# Mutating a minibinder against a Bacteroidales MarR-type protein

The target was a Bacteroidales protein containing a MarR-type helix-turn-helix domain.

Target sequence: MKTICAMRDVFKAMGNFETAFEKMYQITLNEAMILCALKEASEKVTATNLSKQTELSPSHTSKMLRILEEKGLIVRSLGSEDRRQMYFHLTHTGKQRVNELELDKVEIPDLLKPLFK

Starting binder sequence: NRRRSGLSRREEIEAIAEKLMEIVRKEAQKEIEEKVEKYKKKKKEGEEDEGDEEELLEEIEDFMEEVDDDFPVFARAAWSFATKLYMVQYNQNQ

The site was mostly helical, with hydrophobic residues such as Met7, Phe11, Met33 and Leu115 alongside the acidic Glu18 and Glu55. Two helices of the 94-residue minibinder lay against it. All structures and binding effects described here were computed, not measured. Each step mutated the template, the best design up to that point.

## Step 1: arginine 9 to alanine

Binder Arg9 hydrogen-bonded to the backbone of target Gln53. Set against the template, the alanine variant was indistinguishable in predicted binding. Ala9 had no steady contact, suggesting that the bond was dispensable.

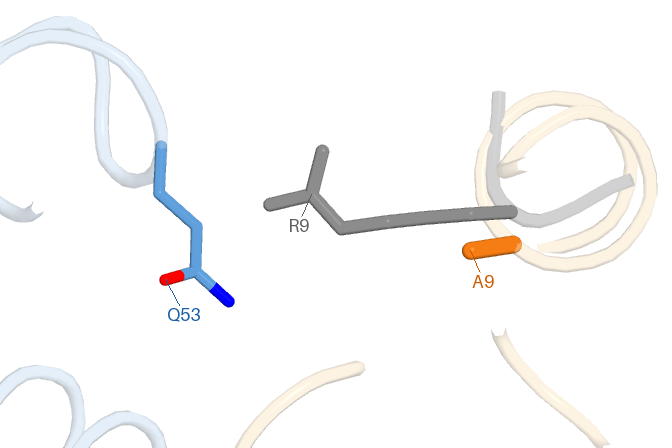
Arginine 9 to alanine beside target Gln53, with the old side chain gray, the new one orange and target residues blue. Throughout, dashed lines are the polar contacts of just the one model drawn; only those that persist from model to model count as bonds in the text.

## Step 2: glutamate 31 to tyrosine, aspartate 70 to asparagine, valine 88 to isoleucine

Binder Glu31 touched target Cys5 and hydrogen-bonded to the Ala6 backbone, Asp70 rested on Met7, and Val88 met Cys36, Leu101 and Leu103. According to the prediction, the variant bound no differently from the template. Tyr31 and Asn70 only grazed the target, while Ile88 additionally reached target Phe21, Leu29 and Ala32. Gains and losses may have cancelled.

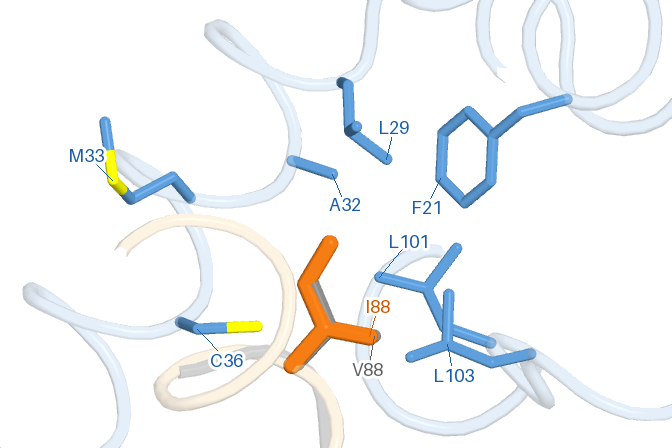
Valine 88 to isoleucine among target Phe21, Leu29, Ala32, Cys36 and Leu103.

## Step 3: valine 88 to isoleucine

Binder Val88, against target Cys36, Leu101 and Leu103, was next mutated alone. Modelled binding held steady. Ile88 again reached Phe21, Leu29 and Ala32 but left Leu101, so this hydrophobic pocket apparently accepted extra bulk without rewarding it.

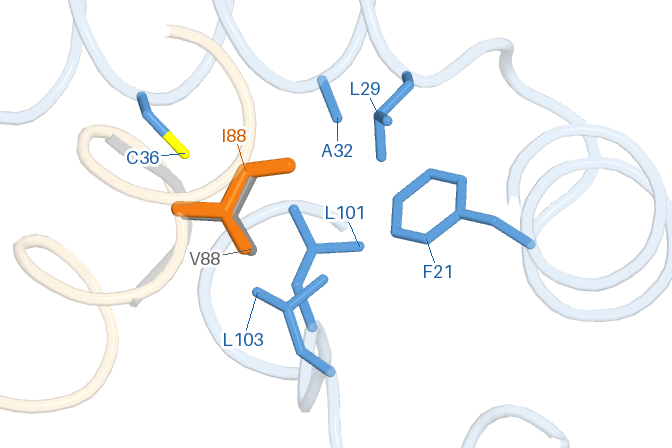
Valine 88 to isoleucine with target Phe21, Leu29, Ala32, Cys36, Leu101 and Leu103.

## Step 4: alanine 28 to threonine

Binder Ala28 only brushed target Ala6. Versus the template, the mutant was predicted to bind about equally well. Thr28 remained just as peripheral.

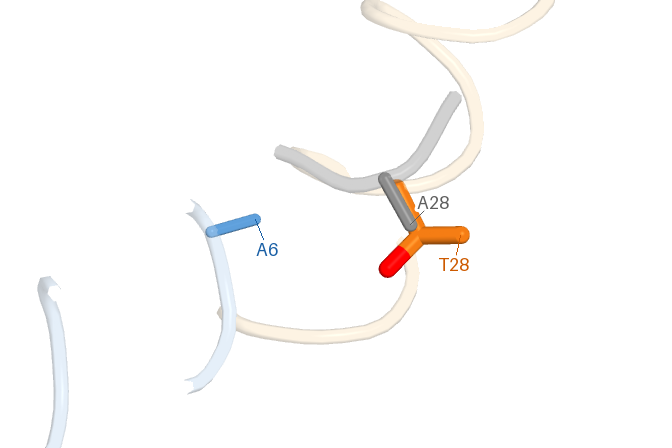
Alanine 28 to threonine near target Ala6.

## Step 5: valine 24 to leucine

Binder Val24, in the first helix, lay against target Met7 and Val10. The predicted outcome was a gain of affinity, and the variant became the template. Leu24 contacted Ala6 and Met7, and binder Phe81 picked up target Leu115. Leucine's longer reach and greater helix propensity may both have helped.

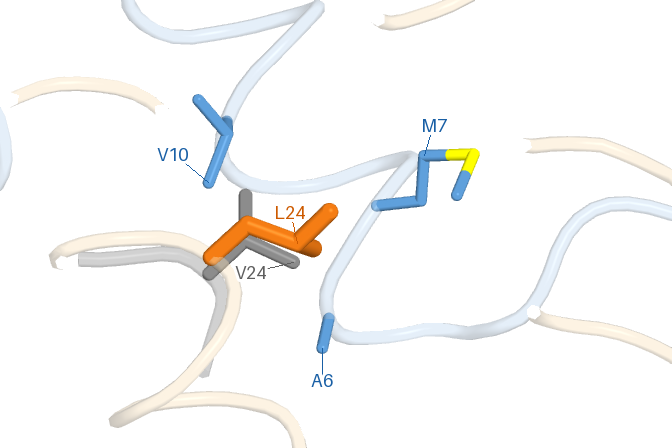
Valine 24 to leucine facing target Ala6, Met7 and Val10.

## Step 6: glutamine 92 to glutamate

Binder Gln92 touched target Glu102 and hydrogen-bonded to the Leu103 backbone. The mutation proved neutral for predicted binding. Glu92 kept both interactions and also leaned on Leu103, its similar shape probably mattering more than its charge.

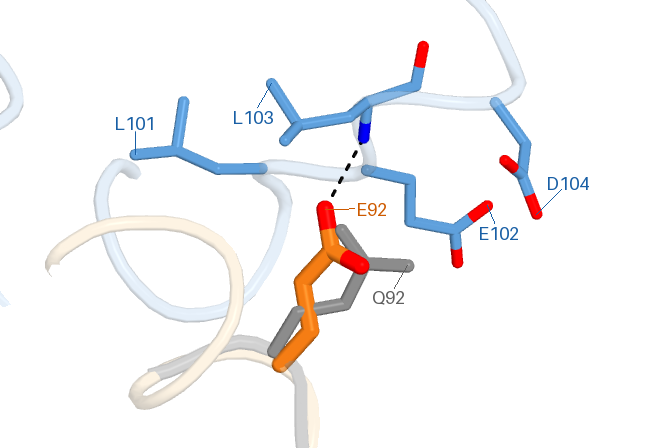
Glutamine 92 to glutamate beside target Glu102 and Leu103.

## Step 7: tryptophan 79 to histidine

Binder Trp79 lay against target Glu55 and hydrogen-bonded to it. Compared with the template, the variant showed similar computed binding. His79 retained only the hydrogen bond, implying that the larger ring added little.

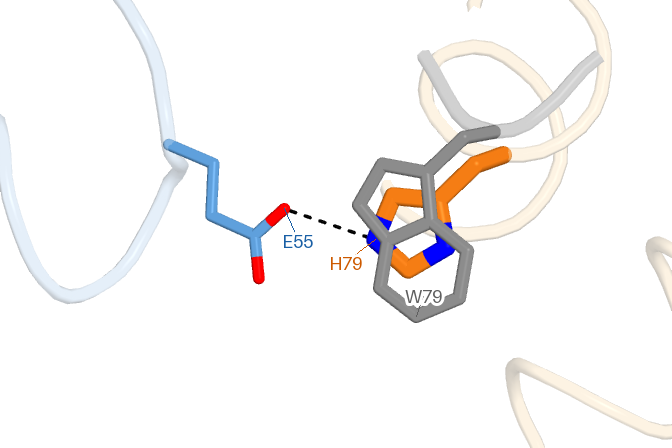
Tryptophan 79 to histidine next to target Glu55.

## Step 8: glutamate 31 to isoleucine, glutamate 66 to isoleucine, lysine 84 to serine

Binder Glu31 bonded to the target's Ala6 backbone, and Glu66 touched Ile4. Lys84 formed a salt bridge with target Glu18 while lying across Leu29, Asn30 and Met33. The variant was predicted to bind worse than the template.

Ile31 touched target Cys5 and Ala6 without hydrogen bonding, Ile66 added Thr3, and the short Ser84 lost Glu18 and Asn30. The missing salt bridge was a plausible cause, although it was not tested alone.

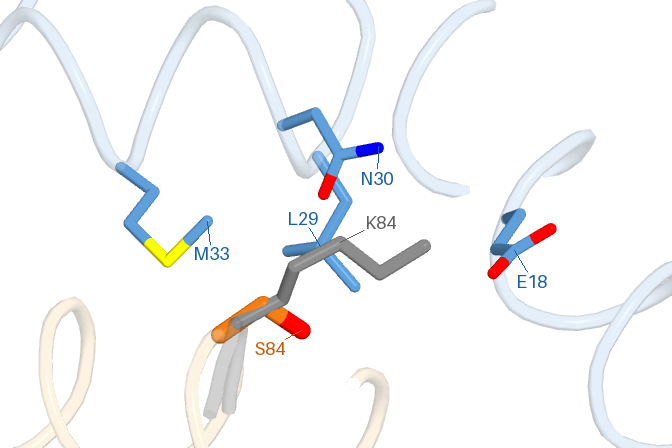
Lysine 84 to serine with target Glu18, Leu29, Asn30 and Met33.

## Step 9: phenylalanine 63 to isoleucine, valine 67 to phenylalanine, aspartate 70 to histidine

Binder Phe63 rested on target Ile4, Asp70 on Met7, and Val67 grazed both. With these mutations, modelled binding stayed about level. Ile63 kept Ile4, Phe67 settled against Ile4 and Met7, and His70 added Met1 and Lys2, bonding to the latter's backbone. Extra contacts with this possibly flexible terminus seemed to count for little.

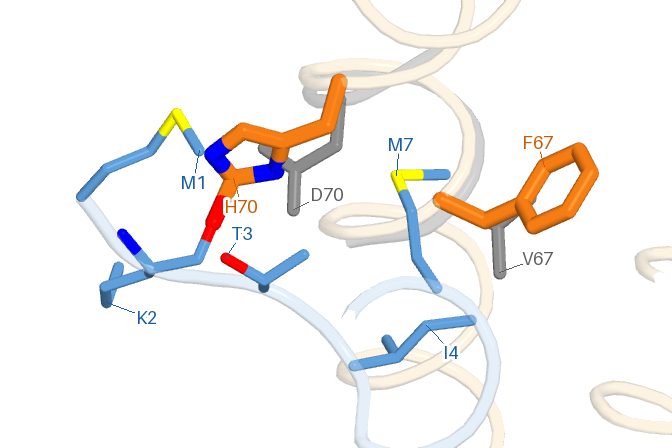
Aspartate 70 to histidine and valine 67 to phenylalanine near target Met1, Lys2, Ile4 and Met7.

## Step 10: alanine 77 to arginine

Binder Ala77 sat against target Phe11. Relative to the template, the mutant was expected to bind equally well. Arg77 kept that contact, its charged tip finding no partner.

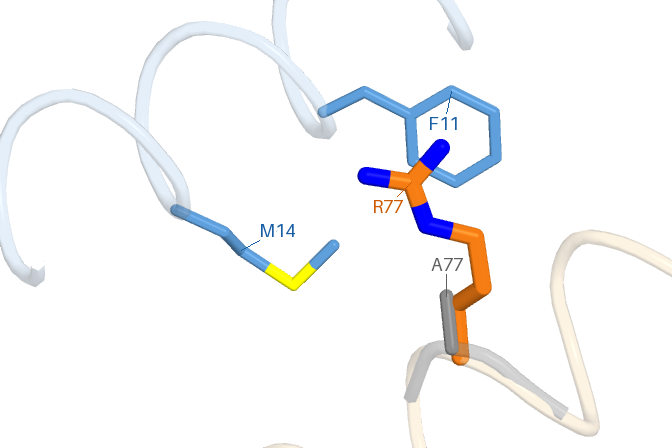
Alanine 77 to arginine beside target Phe11 and Met14.

## Step 11: phenylalanine 63 to tyrosine, aspartate 70 to lysine, threonine 83 to isoleucine

Binder Phe63 contacted target Ile4, Asp70 contacted Met7, and Thr83 scarcely reached Met33 and Thr54. Predicted affinity rose, and all three mutations entered the template.

Tyr63 stayed on target Ile4, Lys70 spanned Ile4 and Met7, and Ile83 fitted against Met33, Thr54 and Glu55. Replacing a hydroxyl with hydrocarbon may have filled a gap at position 83, while lysine offered a longer nonpolar stem than aspartate. No mutation could be credited individually.

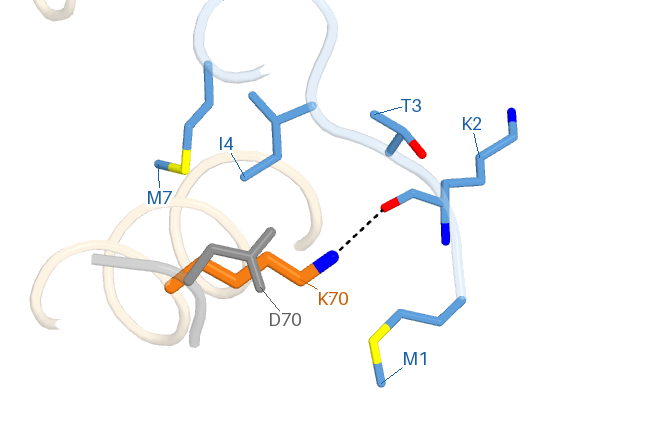
Aspartate 70 to lysine near target Ile4 and Met7.

## Step 12: alanine 77 to lysine

Binder Ala77 still faced target Phe11. The lysine variant came out neutral for predicted binding. Like arginine, Lys77 simply preserved the contact, suggesting room for a long side chain but no benefit from positive charge.

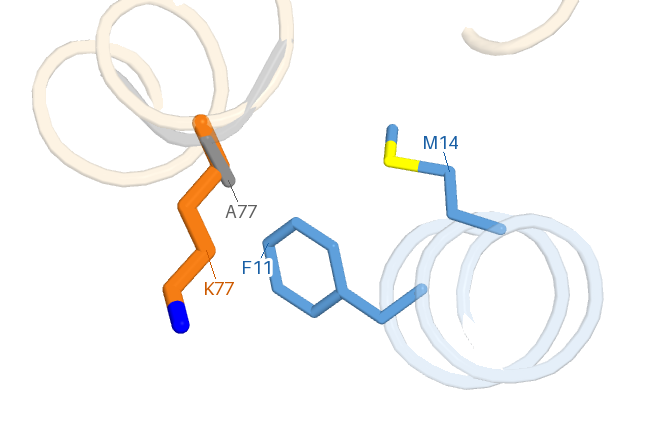
Alanine 77 to lysine beside target Phe11 and Met14.

## Step 13: glutamate 27 to glutamine, glutamate 31 to tyrosine, glutamate 55 to lysine

Binder Glu27 lay on target Ala6 and Leu111, and Glu31 now bonded to the backbones of Cys5 and Ala6. The binder's own Glu55 had no steady contact. Set against the template, the variant was inferior in predicted binding.

Gln27 kept its packing and gained a hydrogen bond to target Asp9, whereas Tyr31 and Lys55 had no lasting partners. Losing the Glu31 bonds may have been costly, but Tyr31 had been tolerated in step 2, leaving the cause uncertain.

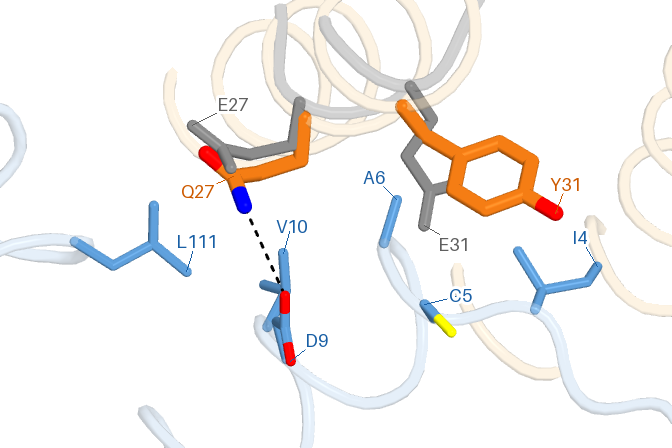
Glutamate 27 to glutamine and glutamate 31 to tyrosine with target Cys5, Ala6, Asp9 and Leu111.

## Step 14: leucine 20 to methionine, glutamate 27 to aspartate, glutamine 92 to serine

Binder Leu20 touched target Met14 and Leu115, Glu27 lay on Ala6 and Leu111, and Gln92 met Glu102 and bonded to Leu103. According to the prediction, the variant bound far worse than the template.

Met20 kept the same partners, but Asp27 lost its packing and sat near the like charge of target Asp9. Ser92 bonded to the Leu101 backbone instead, and binder Ile23 and Glu31 lost target Pro114 and Cys5, respectively. Repulsion and poorer packing along the first helix probably contributed, though the mutations were not separated.

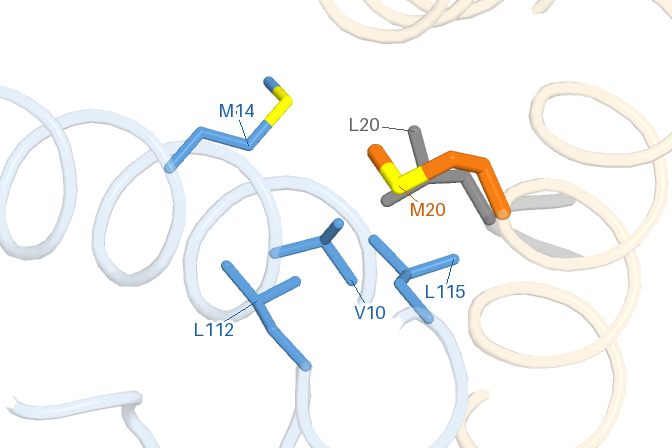
Leucine 20 to methionine among target Val10, Met14, Leu112 and Leu115.

## Step 15: methionine 87 to phenylalanine

Binder Met87 contacted target Met33, Cys36, Ala37 and Gln53. With phenylalanine introduced, computed binding was essentially unchanged. Phe87 added Thr54, while binder Arg9 traded its Gln53 bond for a salt bridge with target Glu40. Either large hydrophobic side chain appeared to suffice.

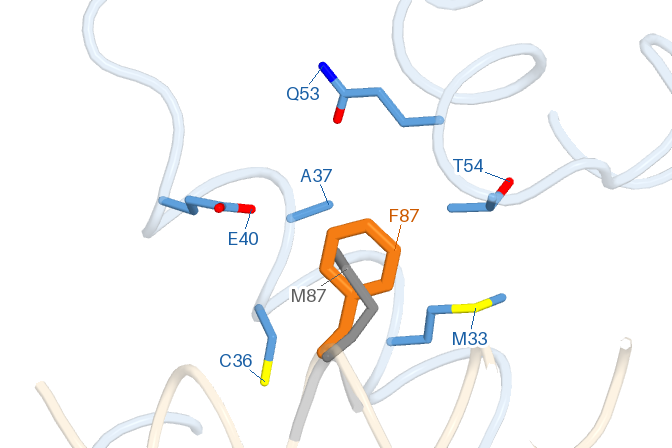
Methionine 87 to phenylalanine with target Met33, Cys36, Ala37, Gln53 and Thr54.

## Step 16: arginine 3 to glutamine, isoleucine 16 to asparagine, leucine 24 to methionine

Binder Arg3, in a loop, had no steady contact, Ile16 brushed target Leu115, and Leu24 lay on Ala6 and Met7. Versus the template, the variant was predicted to bind worse.

Gln3 and Asn16 left their contacts unchanged, but Met24 kept only target Met7. Binder Ile23 also lost target Leu115, and Lys70 lost Ile4. Methionine may have fitted less snugly, or asparagine, a poor helix former, may have unsettled the first helix.

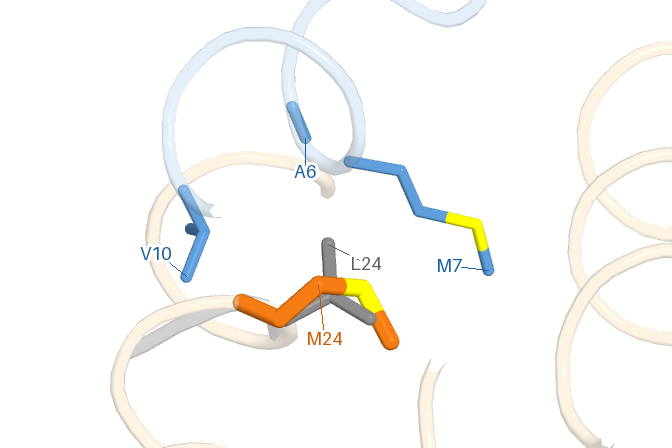
Leucine 24 to methionine facing target Ala6, Met7 and Val10.

## Step 17: glutamine 92 to glutamate

Binder Gln92, still touching target Glu102 and bonded to Leu103, was mutated in the newer template. The predicted outcome was no change in affinity. Glu92 reproduced its contacts from step 6, again suggesting tolerance of the charge.

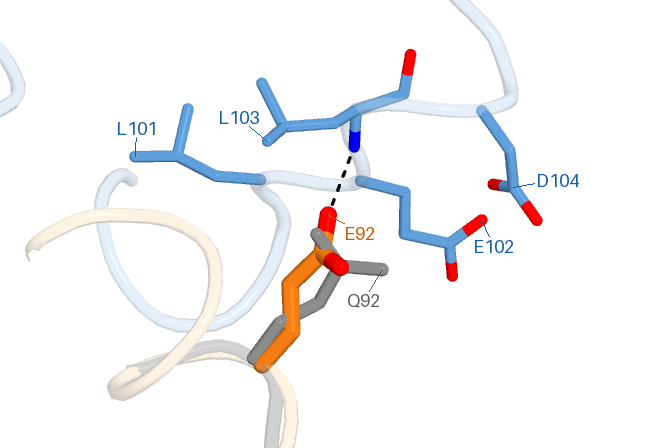
Glutamine 92 to glutamate with target Leu101, Glu102, Leu103 and Asp104.

## The final design

The best design came from step 11 and carried Leu24, Tyr63, Lys70 and Ile83. It had a confidently modelled interface and was predicted to bind better than the starting design.

Final binder sequence: NRRRSGLSRREEIEAIAEKLMEILRKEAQKEIEEKVEKYKKKKKEGEEDEGDEEELLEEIEDYMEEVDDKFPVFARAAWSFAIKLYMVQYNQNQ

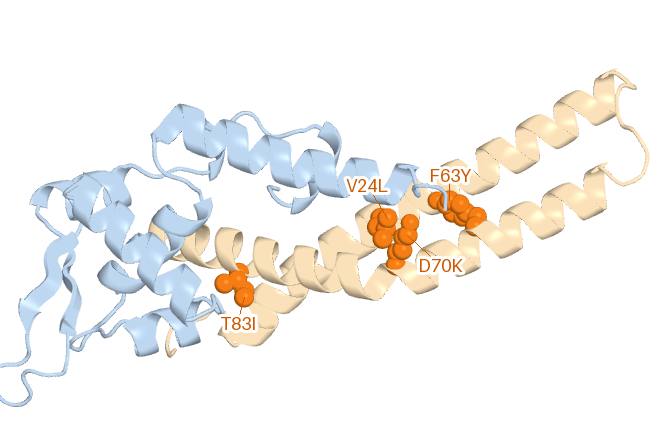
The final complex, with the target pale blue, the binder pale orange and side chains differing from the start as orange spheres.

## What the target wanted from a binder

The predictions favored a largely hydrophobic interface. Binder Leu20 and Ile23 covered target Leu115, while Phe74, Phe81 and Leu85 covered the surface formed by Phe11, Met14 and Phe17; of these, only Leu20 was varied. Leucine at binder position 24, against target Ala6 and Met7, gave the only isolated improvement. Ile83, against target Met33 and Thr54, was favored together with Tyr63 and Lys70. Positions 87 and 88 accepted larger hydrophobic residues without benefit, and positions 9, 28, 77 and 79 tolerated the changes tried.

Variants with weaker predicted binding all combined mutations, so their lessons were tentative. They argued for keeping a long basic side chain at binder position 84 opposite target Glu18, and glutamate at 31 for the Cys5 and Ala6 backbone. They argued against a short acidic residue at 27 near target Asp9, and against pairing Asn16 with Met24. Additional contacts alone did not reliably improve predicted binding.